The target is an acylphosphatase-like domain-containing protein from Rhodobacterales.

Target sequence: MQMAASEATEHFRITGDVGAAGFAAWITRHARKLGLRGAVLAQDAGQIDVIASGPPDLLDALSLGCSLGPQEVWVEKIERTPATALRVNDFSSMPA

Starting binder: GNYPSGSVTTYRYREGDKLIIEIEDPNGKVNRLEIDGFSREYPYINDADLDFDPETKKLYIEVLFYDKVKDEYYVQNHVLTLSAR

Here is the predicted structure of the unmutated complex.
């Protein structure tokens, strides 16, 4: 596995009314389509945490996809901070 | 590297009948998407498709909505140029 020079890893702290059971799958599907690596780490009613690795432009796209959220989800804010990449080849939920 | 150490924040809010999504980088640069026809009642976003062209930096966004008042599905297409600088 080799990281490109333009790759970054970010933690997304997604807040709002975000506890709906399908939201993790929504995030995972969009991240996989964009070709990002990472995982949904944790979710409760008010917050979901994601680690995502890839080009910064695609991280922007993922955050926009998360903000569009499906029925019964209302995202207020996504805070994105630098993070350490997960040792994964794809995108999943609940890796460890 | 070229990615600043500060945080990037995405805000989601309403202005009247528009849904606004803004991505603000640590340098204060903002990328903004406006979605029209987002009434005070919550329209259901059923699905979305995001397709990014790295050569043009254009993000193509197709959003499938359900309009509860008309009992109809409809699609909106949007384009946002993502500028990293």
């Amino acid at each position: 596995m080799q990281m490109a020079a333009s790759e970054a890893t970010e933690h997304f702290r997604i807040t709002g009314d975000v506890g709906a059971a399908g939201f993790a799958a929504w995030i995972t599907r969009h991240a996989r389509k964009l070709g990002l690596r990472g995982a949904v780490l944790a979710q409760d009613a008010g917050q979901i945490d994601v680690i995502a690795s890839g080009p910064p432009d695609l991280l922007d796209a993922l955050s926009l996809g998360c903000s569009l959220g499906p029925q019964e989800v209302w995202v207020e804010k996504i805070e994105r901070t630098p993070a350490t990449a997960l040792r994964v080849n794809d995108f999943s939920s609940m890796p460890a | 590297g070229n990615y600043p150490s500060g945080s990037v924040t995405t805000y989601r809010y309403r202005e009247g009948d528009k849904l606004i999504i803004e991505i603000e980088d640590p340098n204060g640069k903002v990328n903004r998407l406006e979605i029209d026809g987002f009434s005070r009642e919550y329209p259901y976003i059923n699905d979305a498709d995001l397709d990014f062209d790295p050569e043009t930096k254009k993000l193509y966004i197709e959003v499938l909505f359900y309009d509860k008042v008309k009992d109809e599905y409809y699609v909106q297409n949007h384009v946002l140029t993502l500028s990293a600088r």

All structures and binding effects described here are computed, not measured.

## Candidate 1

With L19N, Y44F and I45A, the binder is predicted to bind worse than its parent, the starting design. Binder I45, on strand 4, rests against target L68 and makes a backbone hydrogen bond to target Q71; alanine keeps neither. F44 shifts from target Q71 to L68, while position 19 stays peripheral. No single edit can be blamed.

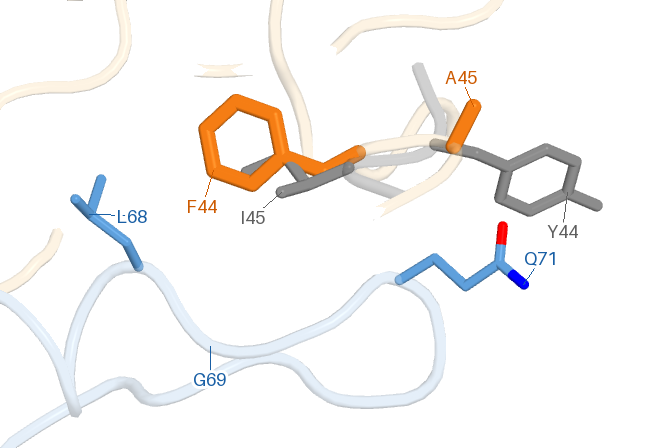
I45A and Y44F beside target L68, G69 and Q71, with the old binder laid onto the new pose, old side chains gray, new ones orange and target residues blue. The close-ups each come from a single predicted structure, whose polar contacts are dashed; the description keeps to bonds found in a majority of the models.

## Candidate 2

R14E, L33R and Y42F together are predicted to weaken binding. Binder L33, on strand 3, covers target L64, a contact arginine gives up, plausibly because charge suits that nonpolar spot poorly. E14 still lies against target W74, and neither ring at 42 engages the target steadily.

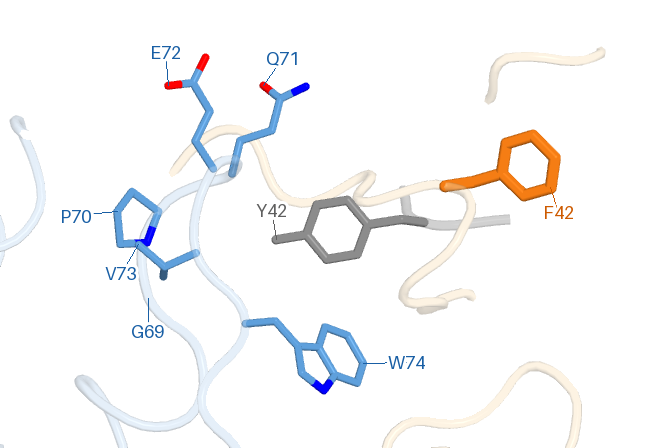
Y42F with the target stretch from G69 to W74.

## Candidate 3

The combination I23A, D49M and I61L comes out far behind in the prediction. Alanine at 23, on strand 2, no longer reaches target D60, and methionine cannot keep binder D49's salt bridge to target K33. Position 61 trades target L64 for L68. Any of these could contribute.

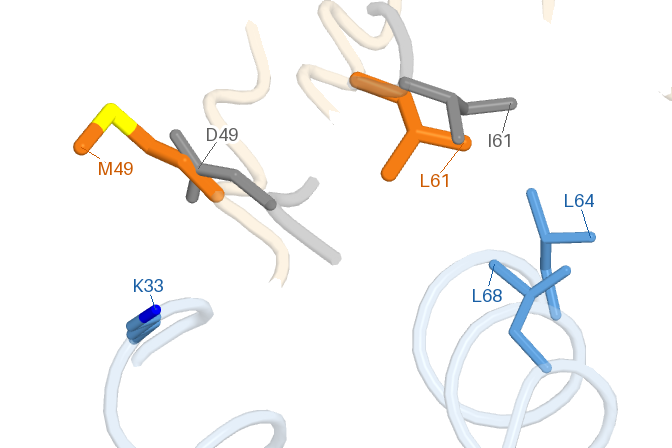
I61L and D49M near target K33, L64 and L68.

## Candidate 4

T10V alone is predicted to be deleterious. Binder T10 sits on strand 1, which pairs with the target's sheet. Valine has nearly the same shape and keeps the backbone pairing and packing with target I78, but lacks the hydroxyl that bonds to target S63. That may matter, though binder I45 and L50 also slip off target L68 and L64.

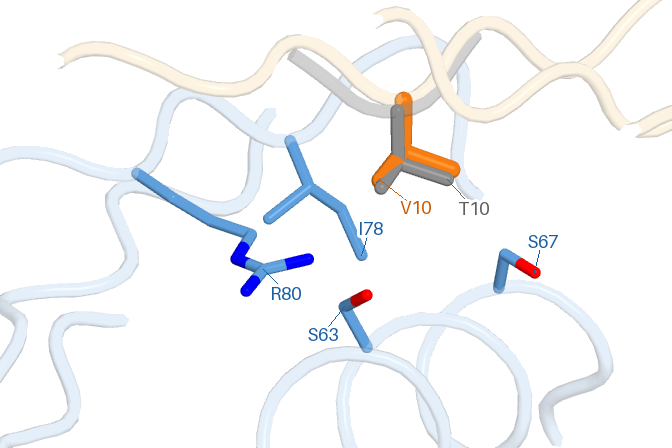
T10V among target S63, S67, I78 and R80.

## Candidate 5

A binder carrying I21D, I35W and F52G is expected to be much weaker. The prediction finds no reliable placement for it, so only the parent's contacts can guide us. Aspartate puts a charge where binder I21 meets target S67 and L68, and glycine removes the ring lying on target D57 and L58. Tryptophan adds bulk at the marginal position 35.

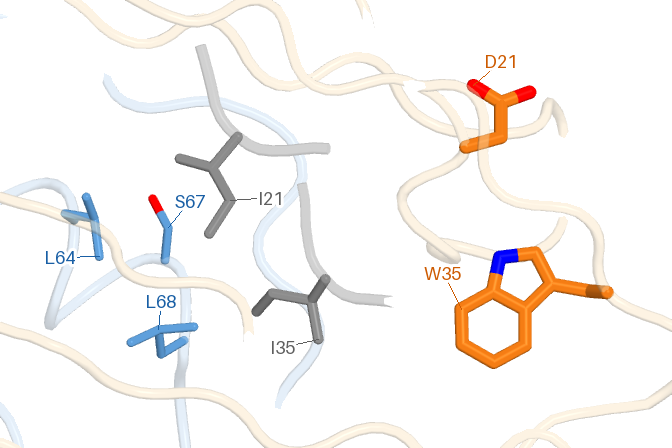
I21D and I35W near target L64, S67 and L68, with the variant laid onto the parent's pose.

## Candidate 6

The single edit L59N is predicted to bind worse. Binder L59, on strand 5, sits against A61 of the target's helix. Asparagine touches target L64 instead, while binder I23 and L33 lose their hold on that helix. A polar amide probably fits this hydrophobic cluster badly.

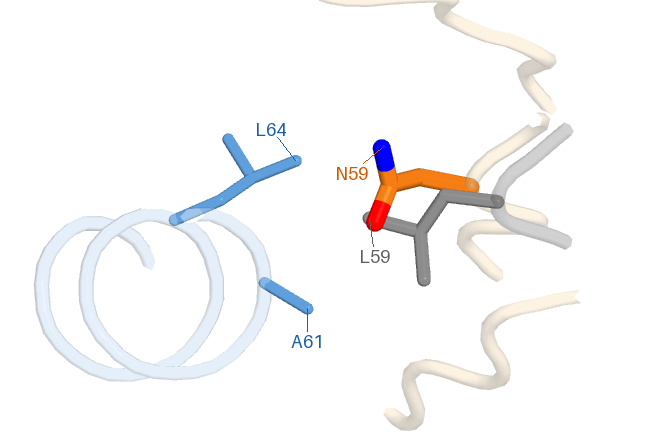
L59N beside target A61 and L64.

## Candidate 7

L59F is predicted to weaken binding greatly. The ring keeps target A61 and adds D60, but binder I21, I23 and L33 each lose a contact with the helix. Phenylalanine likely crowds its neighbors, which suggests that size matters here as well as hydrophobicity.

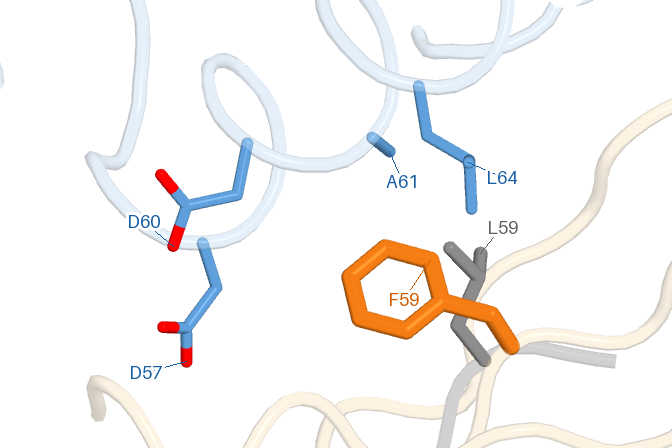
L59F among target D57, D60, A61 and L64.

## Candidate 8

L19I, K57L and I61M put the candidate far behind in the prediction. No dependable complex emerges. Leucine cannot make the salt bridge from binder K57 to target D57, and flexible methionine replaces a branched side chain resting on target L64. L19 only grazes the target in the parent. Which edit matters most is unresolved.

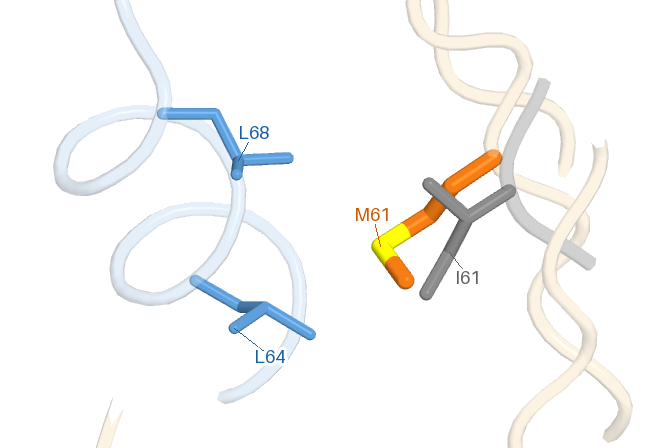
I61M near target L64 and L68.

## Candidate 9

With I21M, I23D and L59V, the design is predicted to bind much worse. D23 loses steady contact, perhaps repelled by target D60, which isoleucine had leaned on. M21 shifts from target L68 to L64, and the shorter V59 only brushes target A61 and L64.

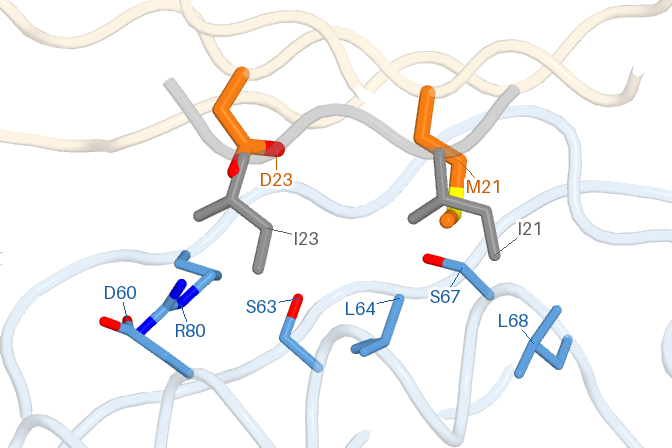
I21M and I23D facing target D60, S63, L64, S67 and L68.

## Candidate 10

Y11Q, I35H and F52W are predicted to be deleterious as a set. Binder Y11 lies against target K77, a contact glutamine drops, and strand 1 also loses its backbone pairing with target R80. H35 stays clear of the target, while W52 keeps phenylalanine's contacts with target D57 and L58.

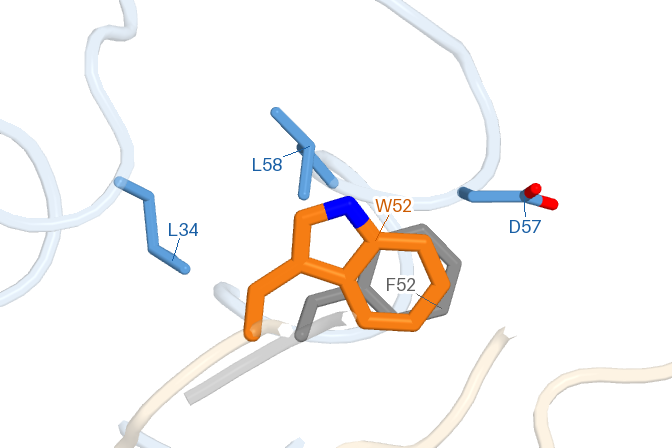
F52W beside target L34, D57 and L58.

## Candidate 11

L50F yields what is expected to be a weaker binder. Binder L50, on strand 4, nestles against target L64 and G65. The ring keeps G65 but leaves L64 for target H30 and L34, and binder Y44 and I45 lose packing further along the strand. The extra bulk may shift the strand out of place.

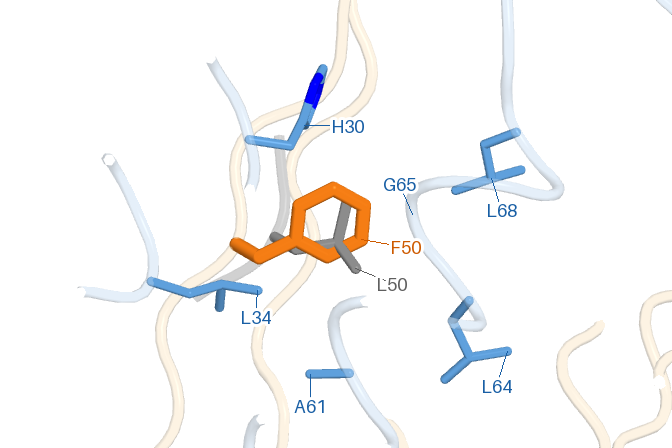
L50F among target H30, L34, L64 and G65.

## Candidate 12

Y11E, Y42R and I45T are predicted to be about neutral, and the parent stays. E11 adds a salt bridge to target K77, T45 loses the contacts with target L68 and the Q71 backbone, and R42 makes no lasting contact. A gain may be offsetting a loss, or both may be minor.

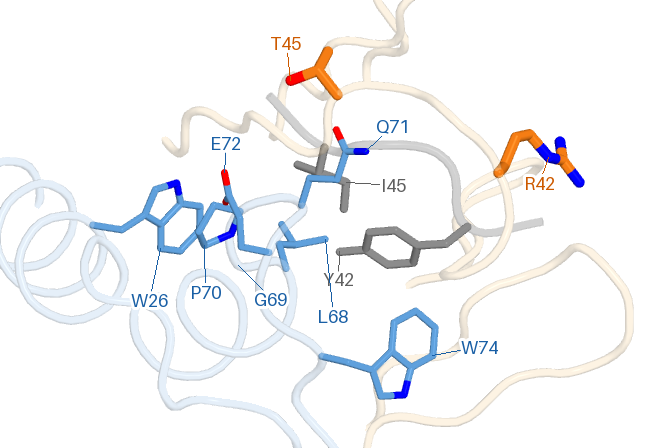
I45T and Y42R near target L68, Q71 and W74.

## Candidate 13

T10F, A48S and F52A together come out far behind in the prediction. The binder's position is left uncertain. A large ring replaces the compact threonine beside target I78, a hydroxyl appears where binder A48 tucks against target W26 and L68, and position 52 loses its ring. Each is a plausible cause.

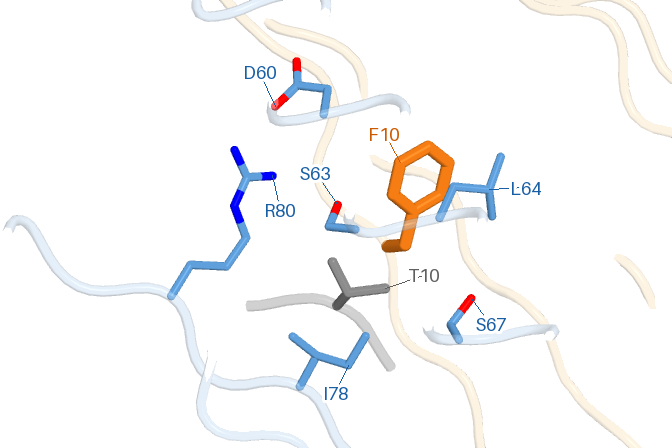
T10F near target S63, L64, S67 and I78.

## Candidate 14

T10D, Y42W and I61V are predicted to be strongly deleterious. Again there is no trustworthy pose. Aspartate would be costly to bury beside target I78, and valine shortens the side chain meeting target L64; position 42 has no steady contact to lose. The effects cannot be separated.

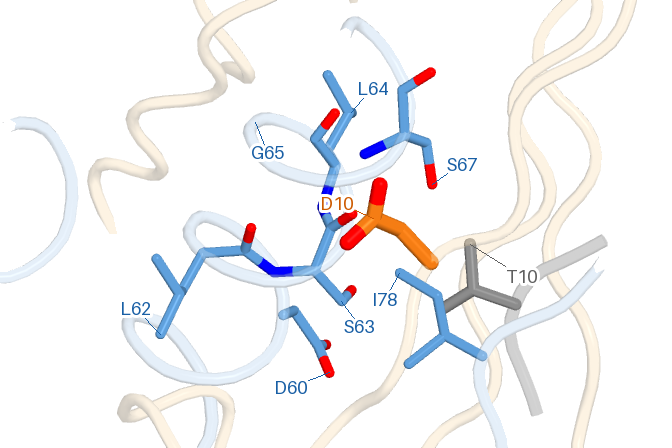
T10D near target D60, S63 and I78, with the variant laid onto the parent's pose.

## Candidate 15

S7W, I45S and L80I leave predicted binding about unchanged, so they are not kept. W7 gains packing on target T81, and position 80 remains marginal. S45 gives up isoleucine's contacts much as threonine did, suggesting that these are dispensable or readily compensated.

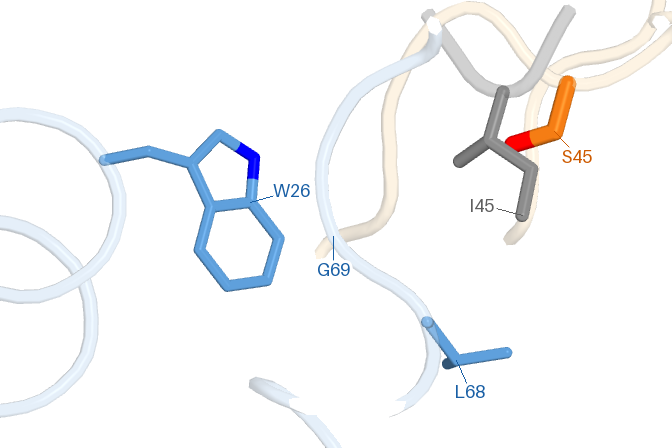
I45S near target W26, L68 and G69.

## Candidate 16

R14L is predicted to strengthen binding, and this candidate becomes the parent. Both residues, on strand 1, lie against target W74, so the contacts alone do not explain the gain. Leucine may cover the indole without the cost of partly burying a charge, consistent with glutamate bringing no evident benefit in candidate 2.

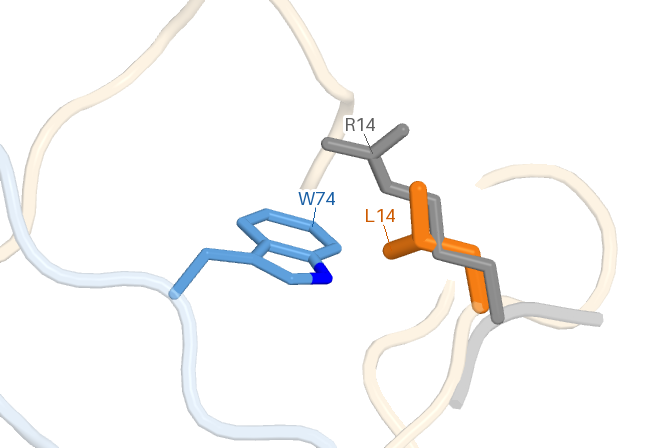
R14L against target W74.

## Candidate 17

Adding Y3W, S7P and R12H to the new parent is predicted to weaken binding greatly. Proline loses binder S7's hydrogen bond to the target R80 backbone and is poorly suited to strand pairing. W3 moves onto target D60. H12 keeps arginine's packing on target S67, W74 and V75 and extends it to E76, K77 and I78, so broader contact is no guarantee of a better prediction.

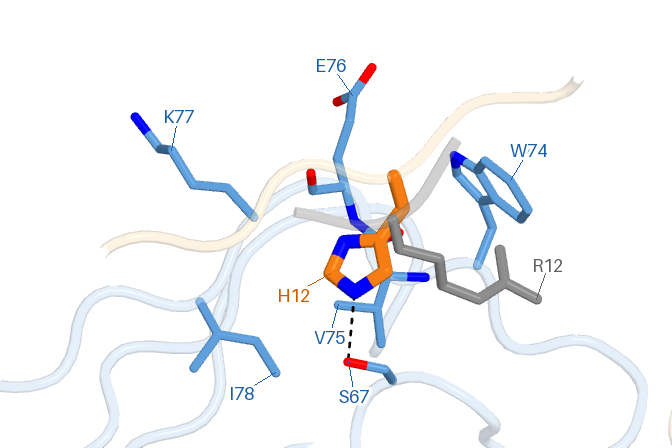
R12H beside target S67 and the strand from W74 to I78.

## Candidate 18

With S7T, I23L and L82F, the design is predicted to bind better and becomes the parent. Threonine, a good strand former, pairs its backbone with target R80, hydrogen-bonds to target E10 and touches P82. Loop residue F82 extends leucine's contact with target D57 to D60 and L64, while L23 keeps isoleucine's contacts. Positions 7 and 82 look the likelier contributors, but neither is isolated. Binder T10's bond to target S63 disappears, so that bond seems not to be essential.

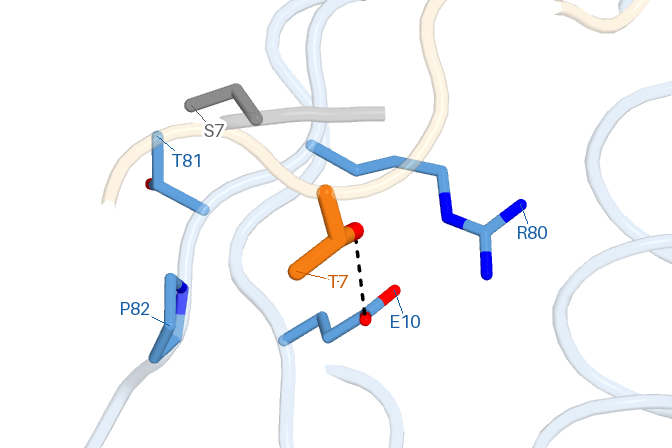
S7T among target E10, R80, T81 and P82.

## Candidate 19

Y11R comes out behind in the prediction. It brings a positive charge close to target K77, where tyrosine had packed, and binder T7 loses its bonds to target E10 and R80. Repulsion is a likely cause, consistent with glutamate being tolerated here in candidate 12.

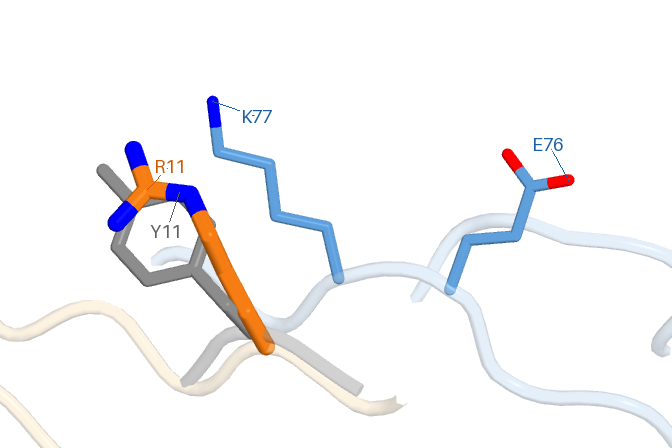
Y11R beside target E76 and K77.

## What this target wants

The best design is candidate 18, which carries S7T, R14L, I23L and L82F and is predicted to bind far better than the start.

Final sequence: GNYPSGTVTTYRYLEGDKLIIELEDPNGKVNRLEIDGFSREYPYINDADLDFDPETKKLYIEVLFYDKVKDEYYVQNHVLTFSAR

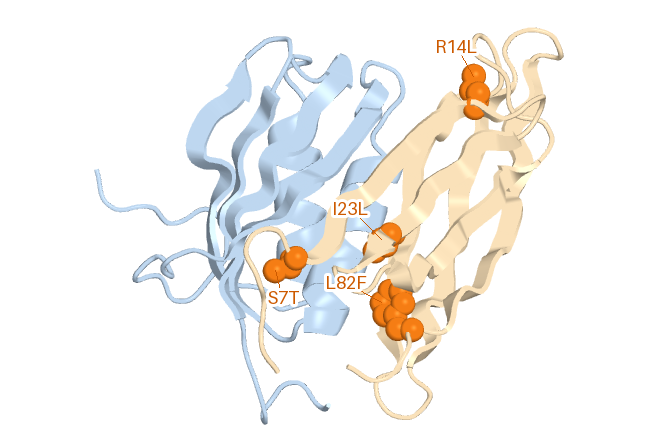
The final complex, with the target pale blue, the binder pale orange and side chains that differ from the start as orange spheres.

The predictions favor a binder that extends the target's sheet and covers the adjoining helix. Binder T7, V8, T10 and R12 pair their backbones with target R80, I78 and E76. Along this strand, the preferred side chains are threonine at 10, tyrosine at 11 against target K77, and leucine at 14 on target W74. Positive charge at 11 is disfavored, and proline at 7 is suspect.

Over the helix around target L64 and L68, the predictions favor well-fitted hydrophobic side chains at binder positions 21, 23, 33, 50 and 59, with phenylalanines at 52 and 82 near its acidic end. Leucine beats phenylalanine at both 50 and 59, and asparagine at 59. Charges at 21, 23 or 33 appear only in candidates predicted to be weaker, though always alongside other edits.

At the rim, the modelled interface uses complementary charges: binder D47 and D49 meet target R29 and K33, while binder K57 and R85 meet target D57. These are worth preserving, although none is tested alone. Binder positions 42 and 45 appear more forgiving.